Substitutions in a minibinder against a LytTr DNA-binding domain protein

The target was a LytTr DNA-binding domain protein from Eubacteriales.

Target sequence: MKLFMNKNEKYEEPEVHMFFHKQTKEVEQVEKFVRSLSITIPAKYEDEIYKLYPTDIYYIETIDRRTYLYTASRVYESSENLLSLEKLLEAAGFIRVRKNCIINKYKLRSMMISKNSHIEAVLGNDEHIVVTRSYIAGIKEAFAR

Starting minibinder: NFRDKILLVLKIMEAIIAVEDGEGRGDLSDEAWALYKELVENADSLSDEEKQAYYDAIYDAIQ

Folding the sequences together gives this model.
Amino acid sequence: MKLFMNKNEKYEEPEVHMFFHKQTKEVEQVEKFVRSLSITIPAKYEDEIYKLYPTDIYYIETIDRRTYLYTASRVYESSENLLSLEKLLEAAGFIRVRKNCIINKYKLRSMMISKNSHIEAVLGNDEHIVVTRSYIAGIKEAFAR
Amino acid sequence: NFRDKILLVLKIMEAIIAVEDGEGRGDLSDEAWALYKELVENADSLSDEEKQAYYDAIYDAIQ
């Protein structure tokens, strides 16, 4: 796939134009990702509602039946359940790594095998997220393209 | 590259799980498997940097 960049002050918002012969899997993946950038997630912090973009979020987990959205600076609460957020954010690169946790694969810095043969996902904010064995296949599929 | 490193870790972990479940060593070569066994046997005494050196050597052995 070729990329052409055209920087011009006339664009108040960035535009993406796709020119393609056939809607291949590669074209579909780029289209889905671009569409995902307009998604906003309502998020509560100190009794106020904010809107987050998928790129703000490192990971999402449920603790005691409450769903939390982890960003670089704050932890927000979502009224959405984890299954709904997983479906909404799949195209943005969120993947399930535990029953109660999804991560943004674009925030992943590395993966490592810790003591006791557990896999840990290390995120760009130095958070270590334990990956459960039953989710390895799905993560592998998300990276095998 | 980054994606290949992620896939390597996942491949190693799948091989570990297969051994623990009695299914053999999966797709790992004899050389890669020997390096992995050494890593596991010494894991509690290895620093994160030393563990990474083992993963790099296993990656090279699979190429």

Nothing was measured at the bench: all structures and effects on binding were computed predictions.

The first design carried L10K, in helix 1 of the binder, and underperformed the starting sequence in silico. Neither the leucine nor the positively charged lysine version could be placed reliably on the target, so no contacts explained the difference. The starting sequence remained the working design.

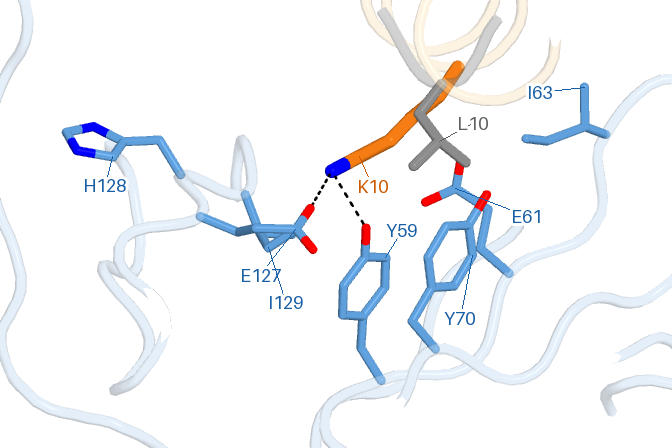
L10K near target Y59, E61, I63 and H128, with the old binder laid onto the new pose, the old side chain gray, the new one orange and target residues blue. Here and below, any dashes link polar atoms that lie close in one sampled model; the discussion ignores those that don't recur across predictions.

I6R, also in helix 1, reduced predicted binding and was dropped. It exchanged a branched hydrocarbon side chain for a long, charged one, and the binding mode stayed uncertain.

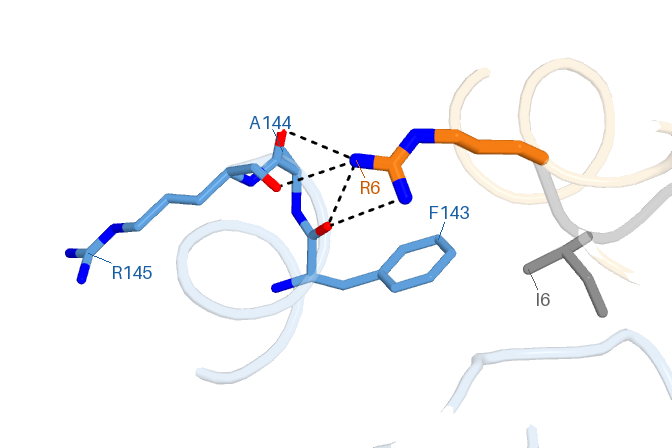
I6R near target F143, A144 and R145, with the old binder laid onto the new pose.

Combining L10P with E20L in the same helix gave another design that underperformed in silico. Proline tends to disrupt helices, which may have contributed, but there was still no dependable pose and neither substitution was tried alone.

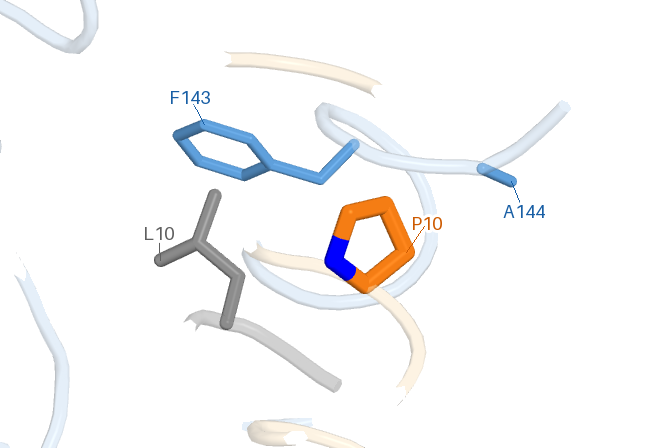
L10P near target F143 and A144, with the old binder superimposed on the new pose.

L10Y improved predicted binding. The binder now had a defined position, with Y10 resting against target I136 and K140. A tyrosine ring can cover an isoleucine and the hydrocarbon stem of a lysine while its hydroxyl tolerates water, which plausibly suited this target helix. This became the working design.

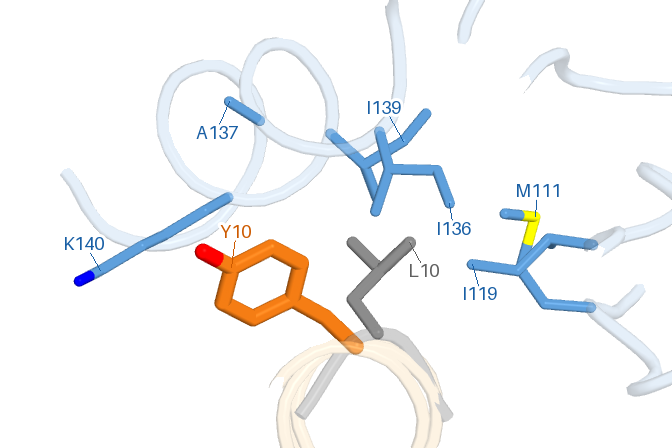
L10Y with target I136, I139 and K140.

Next came I6V with I17Y, and predicted binding was greatly improved. Binder I6 had touched target L108, S110, M111 and F143, and the smaller valine kept all but S110. Further along helix 1, I17 had met only target R133, whereas Y17 lay against R133 and I136 and made a backbone hydrogen bond to R133. An easier fit at position 6, broader aromatic contact at 17, or both could explain the gain. Both substitutions were carried forward.

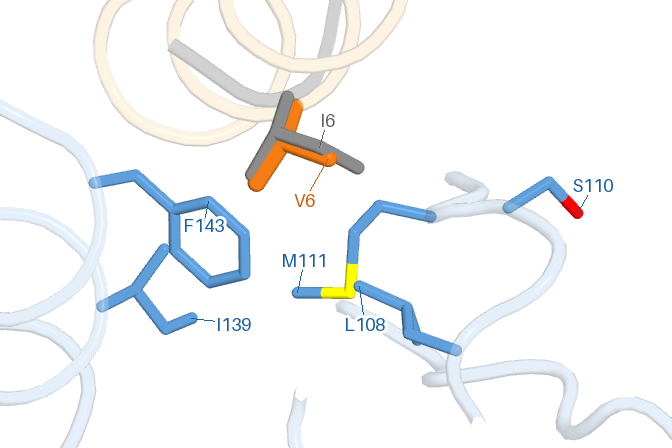
I6V among target L108, S110, M111 and F143.

The V6L design underperformed this new working design in silico by a wide margin. Valine had nestled against target L108, M111 and F143, but with leucine the binder had no reliable placement. That hydrophobic patch may prefer a compact side chain branched close to the backbone.

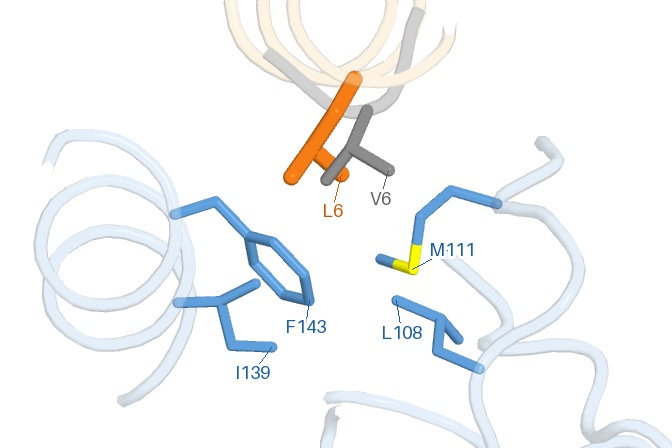
V6L with target L108, M111 and F143.

With E20R, predicted binding fell sharply. Binder E20 had formed a salt bridge with target R133, and after the charge reversal the pose became uncertain. A likely reason was that arginine replaced an attraction with repulsion between like charges.

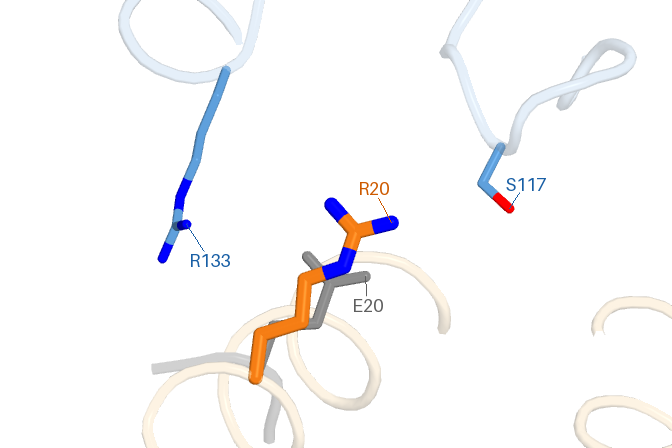
E20R beside target S117 and R133.

V9L, in helix 1, reduced predicted binding. Valine had contacted target M111 and I119, while leucine touched M111, M112 and I113. Elsewhere, binder F2 picked up target S110 and F143, and binder L7 moved from target F143 to K140. Target R133 lost both the backbone hydrogen bond from Y17 and the salt bridge from E20. The larger residue seemed to shift the helix, gaining packing at the expense of polar contacts further along.

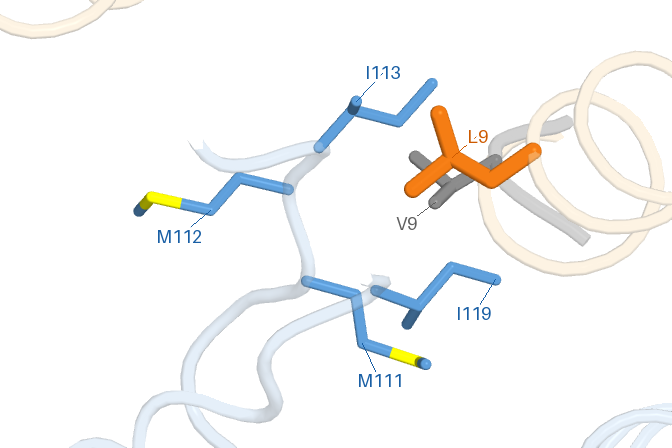
V9L with target M111, M112, I113 and I119.

Predicted binding was much reduced by M13I, in the middle of helix 1. Methionine had lain across target I113 and I119, whereas isoleucine met S117 and I119. Binder Y17 gained a hydrogen bond to the target S117 backbone, but binder A43 lost contact with target K115. Methionine's flexible reach toward I113 may have been worth more than the added hydrogen bond.

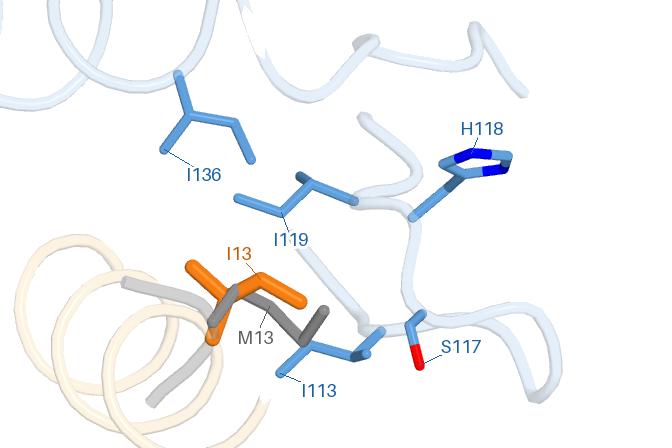
M13I with target I113, S117 and I119.

V6Y underperformed heavily in silico. Valine's packing against target L108, M111 and F143 gave way to a complex with no settled arrangement. Together with the leucine result, this suggested limited room at position 6, even for a ring that might otherwise suit hydrophobic neighbours.

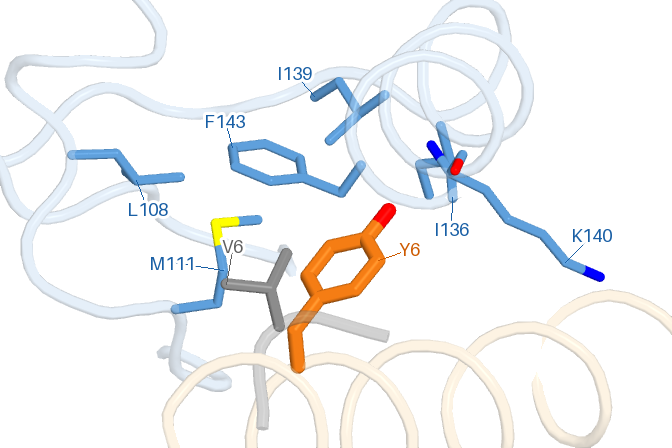
V6Y among target L108, M111, I139 and F143.

The E20D substitution caused a large drop in predicted binding, and the binder could no longer be positioned with confidence. Aspartate keeps the negative charge but is one methylene shorter, so the salt bridge to target R133 probably depended on reach as well as charge.

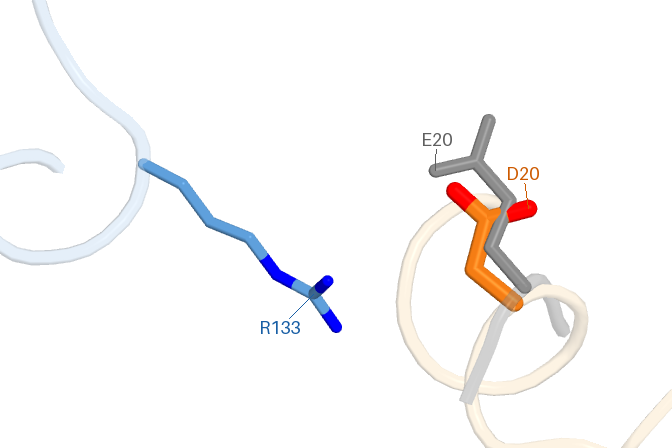
E20D beside target R133.

I12F, again in helix 1, strongly reduced predicted binding. Isoleucine had leaned on target I113, and phenylalanine left the pose unresolved. Both are hydrophobic, so the size or flat shape of the ring was the more plausible problem.

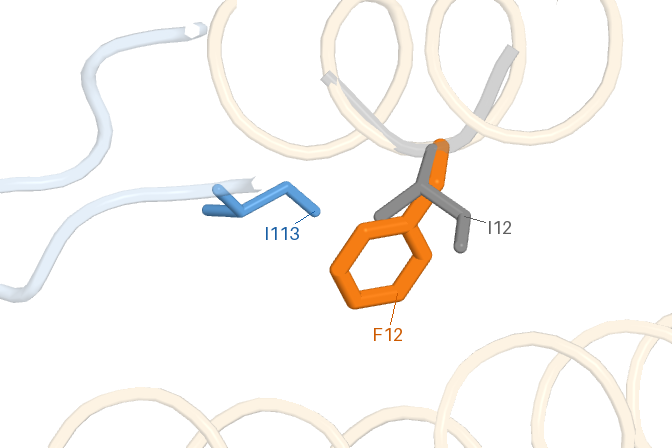
I12F beside target I113.

Near the start of helix 1, F2H gave a design that fell far short of the working design in silico. Histidine kept phenylalanine's contacts with target L108 and R109 and added hydrogen bonding to their backbone, while binder V9 lost contact with target I119. That loss, or the more polar ring, may have mattered, though the contacts did not fully explain so large a drop.

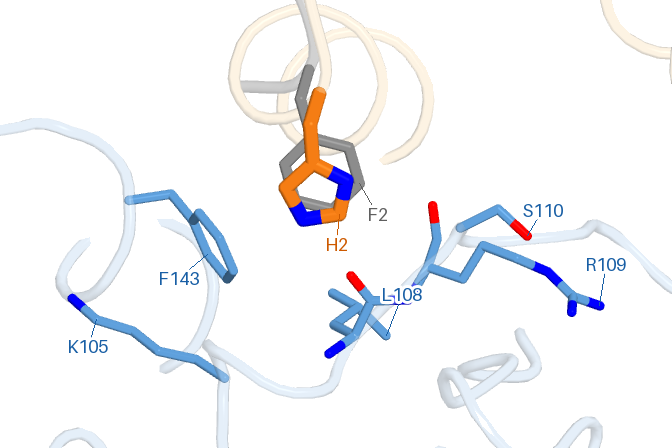
F2H with target L108, R109 and S110.

R3I outperformed the working design in silico. Binder R3 had touched target F143 and hydrogen bonded to its backbone, and isoleucine kept only the packing. A compact hydrophobic residue may have been a better neighbour for the ring, and an exposed hydrogen bond often adds little because water competes for it. R3I joined the working design.

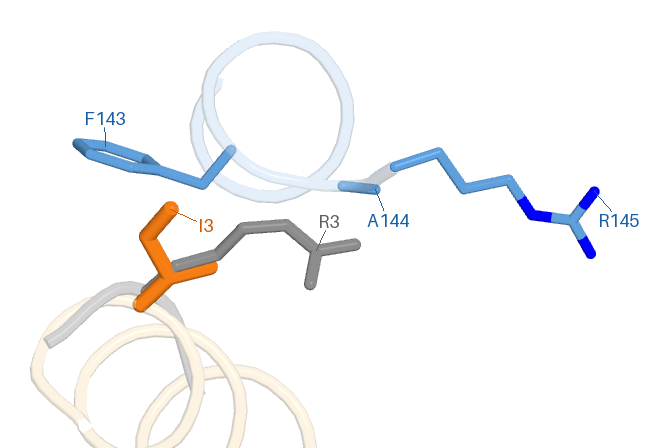
R3I with target F143, A144 and R145.

On that background, V9L together with A57R greatly reduced predicted binding. Binder V9 had contacted target M111 and I119, while A57, in helix 3, had no consistent target contact. The pair yielded no reliable pose. V9L had already been unfavorable on an earlier background, but its share of this larger loss could not be separated from that of A57R.

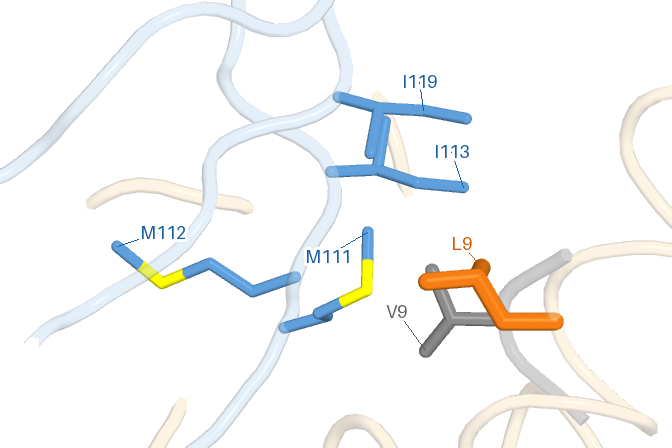
V9L, from the design that also carried A57R, with target M111, I113 and I119.

A design pairing Y17W with E20D underperformed substantially in silico. Tryptophan retained the packing against target R133 and I136 and added I119, but lacked tyrosine's backbone hydrogen bond. D20 made no lasting contact where glutamate had bridged to R133, and binder L7 exchanged target F143 for K140. Since E20D alone had been very costly earlier, this said little about tryptophan itself.

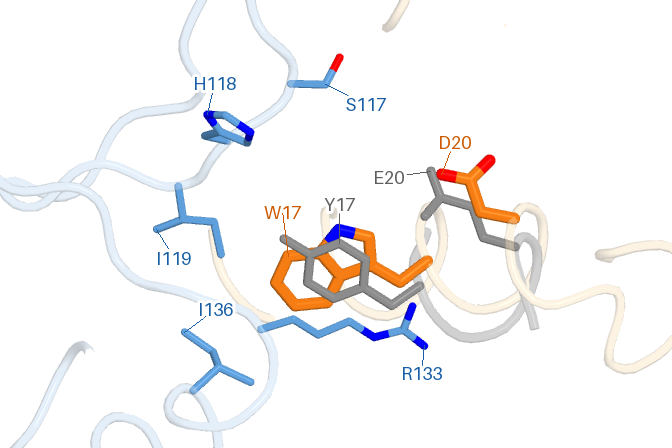
Y17W and E20D with target I119, R133 and I136.

Y17D left predicted binding severely reduced and the pose uncertain. Aspartate might look like a natural partner for target R133, but it removed the ring that had covered R133 and I136. Position 17 appeared to need packing surface more than a complementary charge.

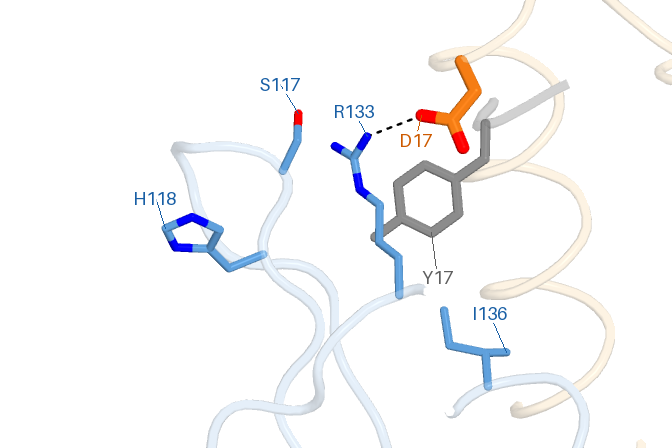
Y17D with target S117, R133 and I136.

The best design overall carried R3I, I6V, L10Y and I17Y. It far outperformed the starting sequence in silico and had a confidently predicted interface.

Final sequence: NFIDKVLLVYKIMEAIYAVEDGEGRGDLSDEAWALYKELVENADSLSDEEKQAYYDAIYDAIQ

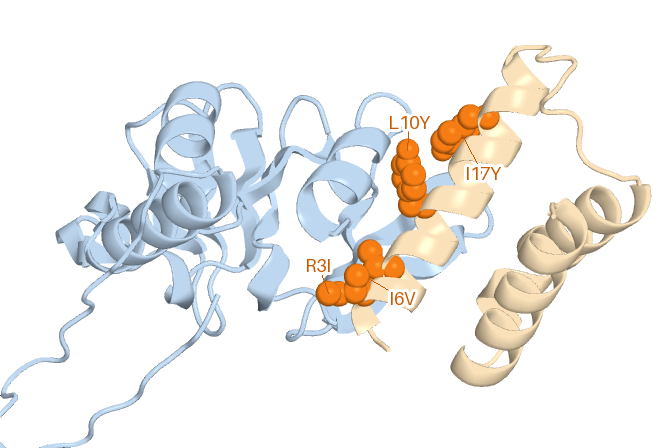
The whole final complex, with the target pale blue, the binder pale orange and side chains that differ from the start as orange spheres.

The predictions favored a binder whose first helix laid a closely fitted, mostly hydrophobic face on the target. At one end, that meant phenylalanine at position 2 against target L108 and R109, and aliphatic I3 and L7 against target F143. In the middle, small valines suited position 6, against target M111 and F143, and position 9, against target M111 and I119. Binder I12 and the flexible M13 covered target I113, with M13 also reaching I119. Tyrosine suited position 10, over target I136, I139 and K140, and position 17, over target R133 and I136. Position 20 called for glutamate to pair with R133.

Other contacts were modelled but never probed by substitution. Binder D21 also formed a salt bridge with target R133, and binder Y36 hydrogen bonded to target S117. Binder L39 and Y55 met target I113, while binder V40, A43 and D44 gathered around target K115, with D44 forming a salt bridge.

The predictions disfavored extra bulk at binder positions 6, 9 and 12, isoleucine at 13, histidine at 2, aspartate at 17, and a shortened or positively charged side chain at 20. Added hydrogen bonds were a poor guide to predicted binding, and the safer course was to preserve the hydrophobic fit together with the contacts to target R133.